A helical minibinder against a cyclic nucleotide-binding protein from the Terrabacteria group

Target sequence: MANLDMFHNDPSLRALKAGEVVFSAGDQGDAMYVVVEGSVDIILPDGTVVATVAPGGIFGEMAIVDGRERSATATAKEASKVAPINTRRFTYLVQNTPFFAIEVMRTMAERLRTMDAKGIGPV

Starting binder sequence: SKKYPYKAFYLLKKLLKLVRDNRIDIEEIEEIFDEFEELFKEYEDIDEEELKELKETFKRYRQ

Structure prediction before any mutation:
């Protein structure tokens, strides 16, 4: 579980109502997100919920990795708060808070194991 | 999604650069490195020679 202390007081926190869409499949985007409160569903174009991201988890990391279109829709399952991390901020965090990069890699490891079992990886 | 393992590989290389530059200790990444070493065995998309070079670099910094 990721250490949330660095994000609890983040001035860029975005409050989400239940059902609010963070991004849709097919969107262009340059940010990943950390869930600080609540939860976010990751939904494939066919409607399948492939993951529910809890506090401390991340989603949308593919935008940092290769900058392609969103492969899934991210929707708040309940009232939530998320911290947006665009490419510039990601680069800054890796350089100044290397622990952050390690936490991203832990998430990637979990997602690769899920891909092995069920197929499609995270957004 | 098949690009996902390559991107993890690149991020791991960035972490090793931070060790080289004394920004983090090798011990801080040892667990995640071991985990990805096992994971990469399951994905044929990763170049075996590049993975070998990465492992050798990690061992060198460890000692």
């Amino acid at each position: 579980m990721a250490n949330l202390d660095m994000f609890h007081n983040d001035p860029s926190l975005r409050a989400l109502k239940a059902g609010e869409v963070v991004f849709s499949a097919g969107d262009q985007g340059d940010a990943m997100y950390v869930v600080v409160e609540g939860s976010v569903d990751i939904i494939l174009p066919d409607g399948t919920v492939v993951a529910t991201v809890a506090p401390g988890g991340i989603f949308g990391e593919m935008a940092i990795v290769d900058g392609r279109e969103r492969s899934a829709t991210a929707t708040a399952k309940e009232a939530s708060k998320v911290a947006p991390i665009n490419t510039r901020r990601f680069t800054y965090l890796v350089q100044n808070t290397p622990f952050f990069a390690i936490e991203v890699m832990r998430t990637m490891a979990e997602r690769l194991r899920t891909m092995d079992a069920k197929g499609i990886g995270p957004v | 999604s098949k690009k996902y393992p390559y991107k993890a590989f690149y991020l791991l290389k960035k972490l090793l650069k931070l060790v080289r530059d004394n920004r983090i200790d090798i011990e801080e990444i040892e667990e995640i490195f071991d985990e990805f070493e096992e994971l990469f065995k399951e994905y044929e998309d990763i170049d075996e020679e590049e993975l070998k070079e990465l492992k050798e670099t990690f061992k060198r910094y460890r000692q």

The site is largely helical. Its hydrophobic surface includes the target's F90, A101, I102, M105, M108, A109 and L112, bordered by charged residues such as E61, D66, R113 and D116. The binder lays its first two helices across this surface. All structures and binding effects described here are computed, and none is measured. Each step is made from the best design so far and compared with it. Residues mentioned with numbers below 60 belong to the binder, and the rest to the target.

1. L39K puts a charge in helix 2, where leucine packs against the target's A109 and R113. It is predicted to impair binding. No reliable pose emerges, but lysine plausibly suits neither the nonpolar alanine nor the positive arginine.

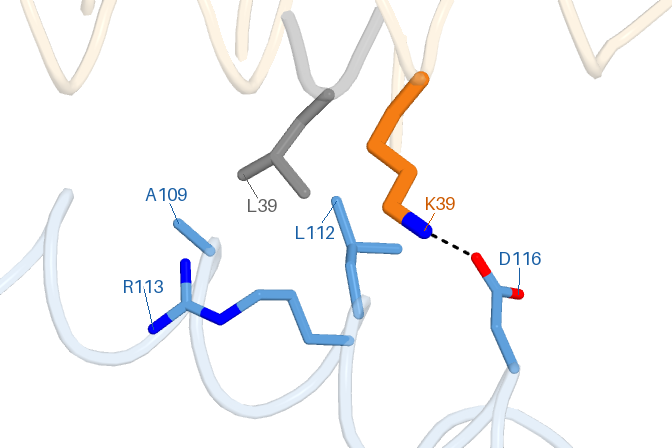
L39K beside target A109, L112, R113 and D116, with the old side chain gray, the new one orange and target residues blue. These views use one predicted model apiece and draw its polar contacts as dashes; the description keeps to bonds found in a majority of the models.

2. S1Y enlarges the N-terminal residue, which only grazes the target's R68. Predicted affinity is essentially unchanged, and the substitution is not kept. The pose differs, but the tyrosine finds no lasting contact, suggesting that this position contributes little.

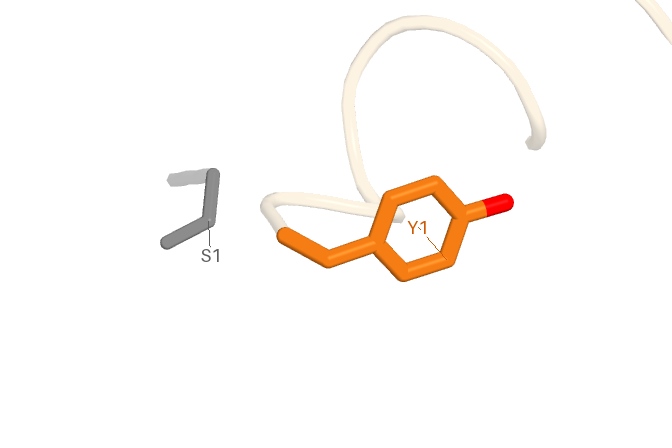
S1Y, with the old binder laid onto the new pose and no target residue close enough to draw.

3. L15W places a bulky ring in helix 1, where leucine rests on the target's A101, I102 and M105. The variant comes out behind in the prediction. Its placement is uncertain, and tryptophan may simply be too large for this spot.

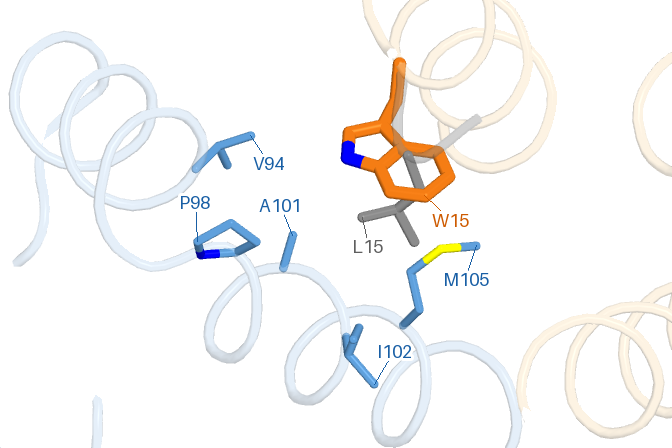
L15W laid onto the earlier design's pose, near target V94, P98, A101, I102 and M105.

4. R23L replaces a loop arginine that hydrogen-bonds to the backbone of target Q95, while L39M alters the contact with A109 and R113. The pair is predicted to destabilize the complex. No dependable pose results. Losing the hydrogen bond or leucine's branched shape could each be responsible.

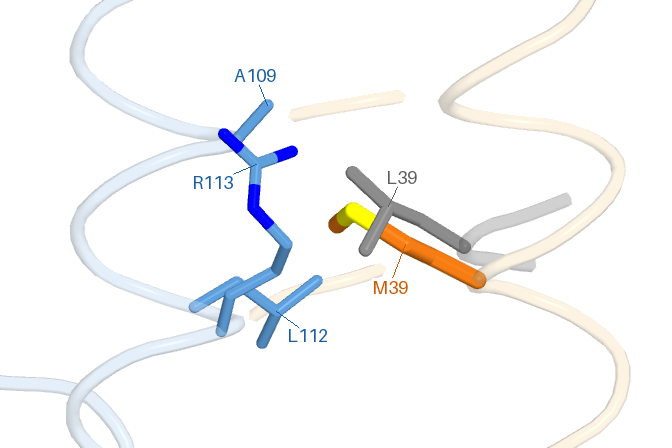
L39M with target A109, L112 and R113.

5. K3Y changes a lysine that just brushes the target's D66, and E35Y changes a glutamate that touches A109 and forms a salt bridge with R113. Predicted affinity falls. The binder cannot be placed with confidence. Tyrosine cannot supply the salt bridge, a possible cause, although neither substitution is tested alone.

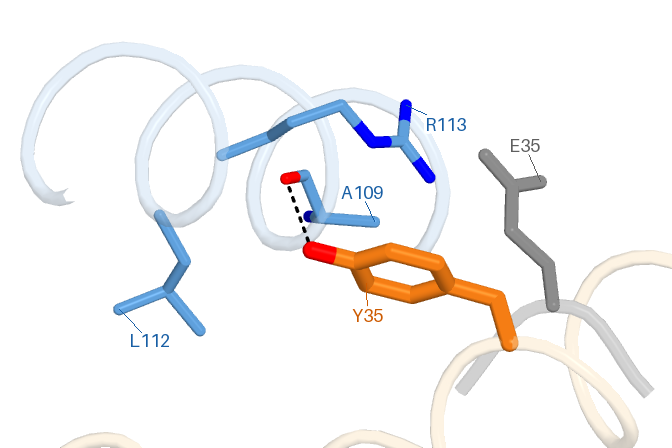
E35Y with target A109, L112 and R113.

6. K7L and A8R alter neighbors in helix 1, the lysine lying against the target's V65 and D66 and the alanine against M108. Together they are predicted to impair binding severely. There is no trustworthy pose, but the pair removes a positive charge beside an aspartate and adds a bulky one facing a methionine, either of which could be costly.

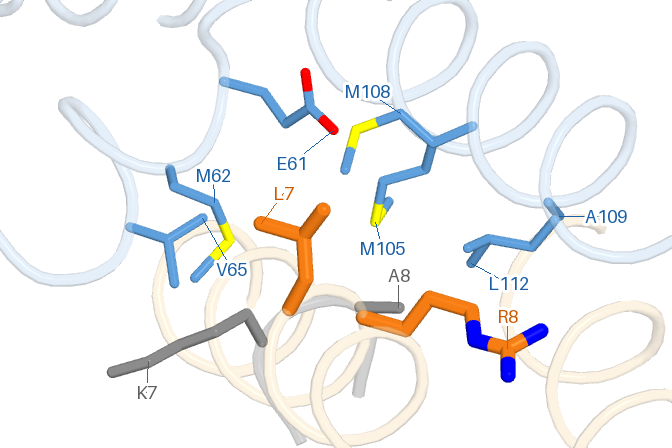
K7L and A8R with target E61, M62, V65, M105, M108, A109 and L112.

7. F36M exchanges the helix 2 ring that sits on the target's M105, M108 and A109 for a flexible chain. It is predicted to improve binding and is carried forward. Methionine packs against M105, A109 and L112, while the binder's Y4 gains a contact with V65 and L11 with V104. A few contacts elsewhere are lost. The slimmer side chain probably lets the helices settle more comfortably on the target.

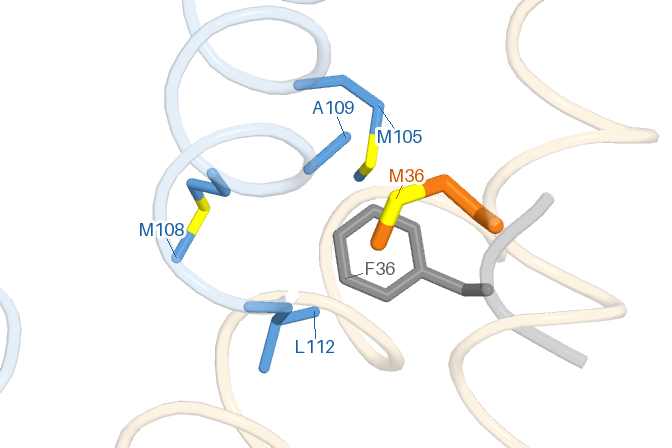
F36M with target M105, M108, A109 and L112.

8. M36I puts a branched residue against the target's M105, A109 and L112. It comes with Y43V, which shortens a tyrosine that packs on L112 and hydrogen-bonds to its backbone. The variant comes out far behind in the prediction and has no reliable pose. Isoleucine is less adaptable than methionine, and valine lacks tyrosine's reach and hydroxyl, so both may contribute.

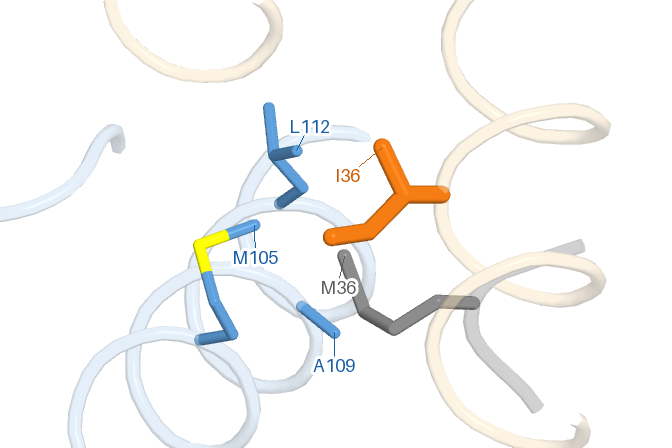
M36I with target M105, A109 and L112.

9. K14I and L18I change helix 1 residues that touch the target's V94 and P98, respectively. The pair is predicted to stabilize the complex, and both are kept. The pose shifts, placing I18 on F90, T91 and V94, while I14 only skims I64 and F90. The binder's K7, Y10 and L11 gain contacts with M62, V65 and E61, though Y4 and L11 give up others. Better seating on the patch around F90 may explain the gain, which cannot be assigned to either isoleucine.

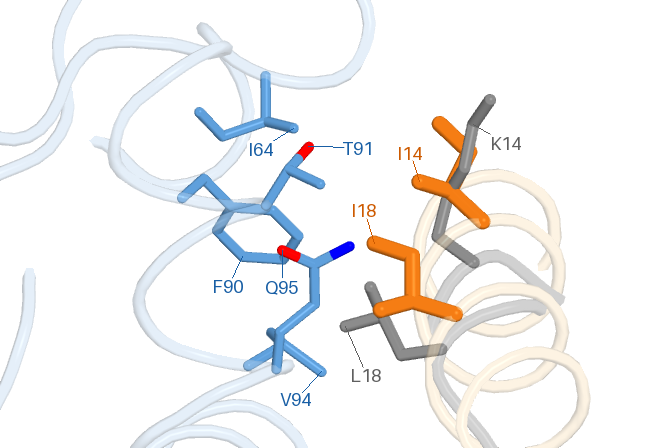
L18I and K14I near target I64, F90, T91, V94 and Q95, with the old binder laid onto the new pose.

10. K7L, now alone, replaces a lysine that packs on the target's M62 and forms a salt bridge with D66, close to the like charge of R68. Predicted affinity falls sharply. In a shifted pose leucine contacts E61, V65 and M108, and the binder loses its Y4–R111, P5–L112 and A8–M108 contacts. The new packing apparently does not make up for these and the salt bridge.

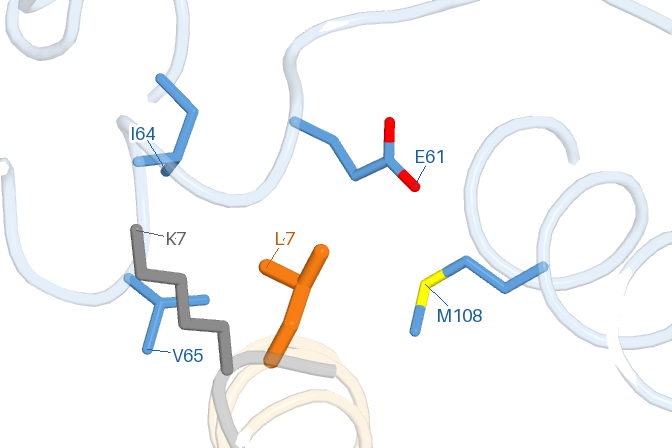
K7L near target E61, I64, V65 and M108, with the old binder laid onto the new pose.

11. L15F introduces a ring where leucine now meets the target's A101, V104 and M105. The substitution is predicted to be very harmful. As with tryptophan, no convincing pose is found, which suggests too little room for an aromatic side chain.

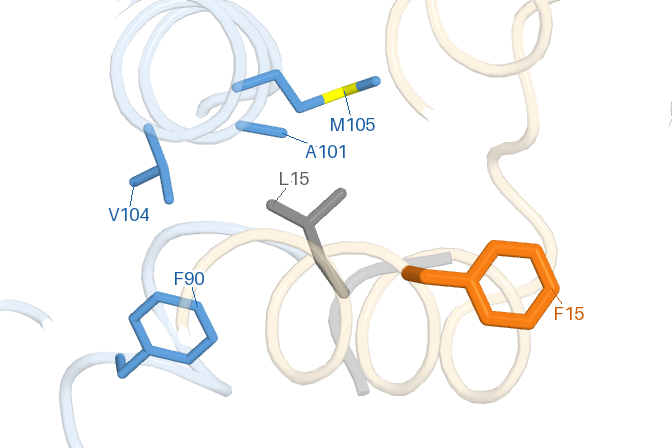
L15F laid onto the earlier design's pose, near target F90, A101, V104 and M105.

12. K7F removes the lysine from the target's M62 and D66, and A8M lengthens the residue facing M108. The pair is predicted to be harmless but offers no gain, and is not kept. The pose shifts, with F7 on I64, V65, F90 and M108, and M8 on M105, M108 and A109. This broader hydrophobic packing may offset the missing salt bridge in a way that leucine alone does not.

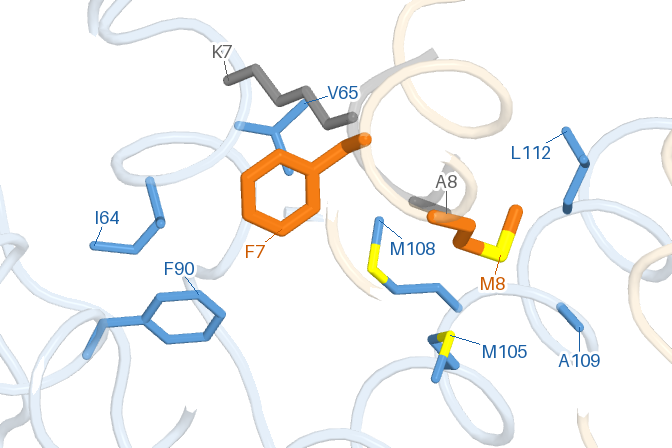
K7F and A8M near target I64, V65, F90, M105, M108, A109 and L112, with the old binder laid onto the new pose.

13. K7R keeps a positive charge at the target's M62 and D66, and D25F changes a loop residue with no lasting target contact. Predicted affinity rises, and both substitutions are carried forward. Arginine preserves the packing and salt bridge without lysine's close approach to R68, while F25 stays off the target. Reduced repulsion is a plausible reason, but an indirect effect of the loop change cannot be excluded.

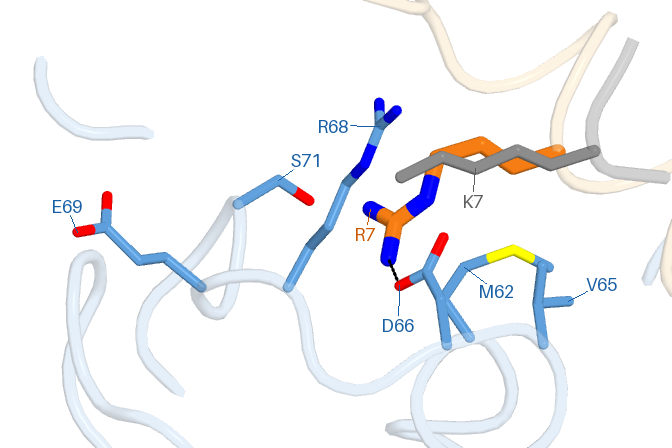
K7R with target M62, V65, D66, R68, E69 and S71.

14. L15F is paired with N22L. The leucine now packs against the target's F90, A101, V104 and M105, and the asparagine against Q95. The combination is predicted to destabilize the complex greatly. No credible pose appears. Crowding at position 15 could account for this, as in step 11, leaving the effect of N22L unknown.

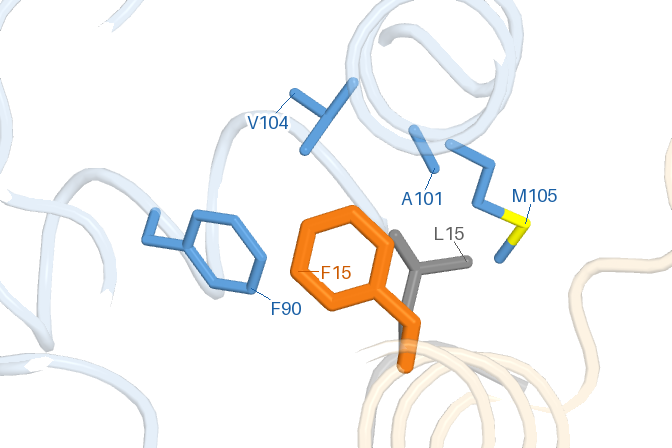
L15F with target F90, A101, V104 and M105.

15. L39K is made again, with leucine now lying on the target's A109, L112 and R113. It is predicted to impair binding markedly. Lysine keeps L112 and R113 and forms a salt bridge with D116, but it leaves A109, and the binder's M36 trades M105 for L112. An added ion pair seems a poor exchange for leucine's nonpolar fit.

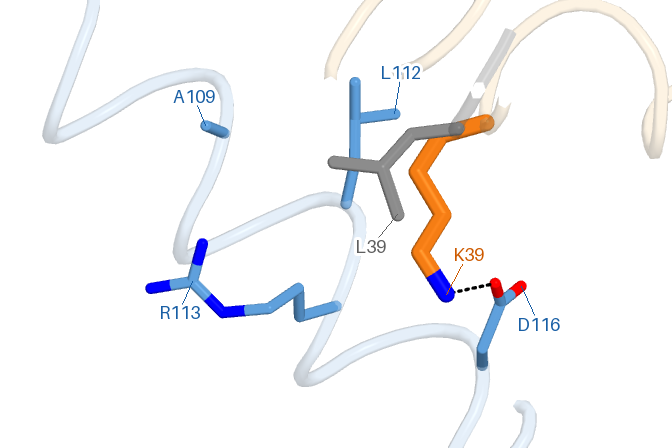
L39K with target A109, L112, R113 and D116.

16. I24E charges a loop residue that rests on the target's Q95, while L39K again changes the contact with A109, L112 and R113. The variant comes out behind in the prediction. E24 has no stable partner, K39 retains only L112, and the binder's E28 loses its salt bridge with R106. Lost packing probably outweighs a few new contacts around V94, Q95 and P98.

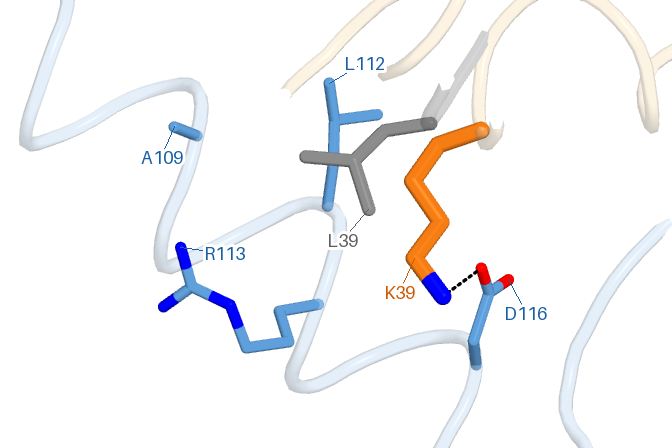
L39K with target A109, L112, R113 and D116.

17. N22K replaces the asparagine touching the target's Q95, together with L39K at A109, L112 and R113. Predicted affinity falls steeply. K22 makes no steady contact, and although K39 pairs with D116, the binder's Y43 loses both its packing and its hydrogen bond with L112. Given step 15, the lysine at position 39 could be enough to explain the result.

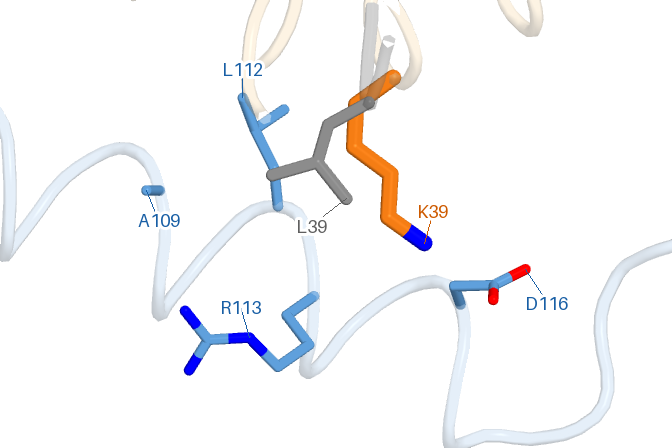
L39K with target A109, L112, R113 and D116.

18. R7K restores lysine where arginine engages the target's M62 and D66, and Y10W enlarges the ring lying on V65. The pair is predicted to be very harmful. No reliable pose is available to explain why. Lysine is accommodated in earlier designs, which casts some suspicion on the tryptophan, but the two effects are not separated.

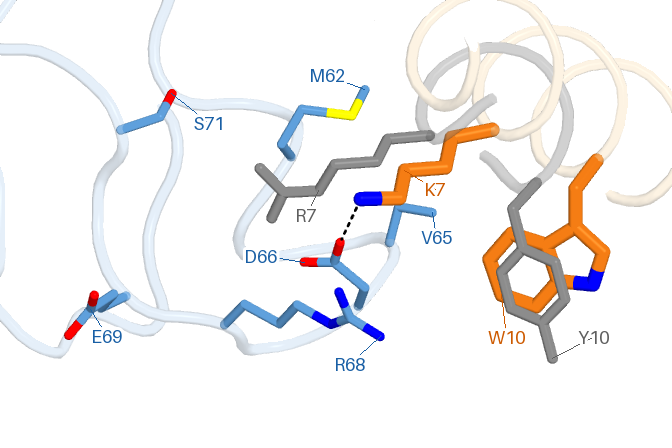
R7K and Y10W with target M62, V65, D66, R68, E69 and S71.

The best design overall is that of step 13, carrying K7R, K14I, L18I, D25F and F36M. It comes out far ahead of the starting binder in the prediction, with a confidently modelled interface.

Final binder sequence: SKKYPYRAFYLLKILLKIVRDNRIFIEEIEEIFDEMEELFKEYEDIDEEELKELKETFKRYRQ

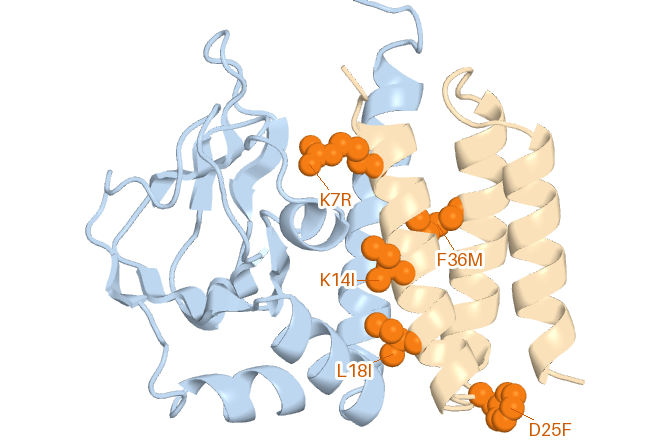
The final complex, with the target pale blue, the binder pale orange and the side chains that differ from the start as orange spheres.

The predictions favor a binder that covers this target's hydrophobic surface with moderately sized aliphatic side chains. On helix 1, L11 spans the region from the target's E61 to M108, L15 fits among F90, A101, V104 and M105, and I18, introduced with I14, covers F90, T91 and V94. On helix 2, I29 and I32 meet I102 and M105, methionine is preferred to phenylalanine at position 36, and leucine suits position 39.

Polar contacts frame this core. Position 7 is best served by a positive residue paired with the target's D66, arginine in the best design. The binder's E28 and E35 pair with R106 and R113, and its Y4 and Y43 both pack on L112 and M115 while hydrogen-bonding to E61 and the target backbone, respectively. The predictions argue against aromatic residues at position 15, against leucine at position 7, and against lysine at position 39, even when it gains a salt bridge.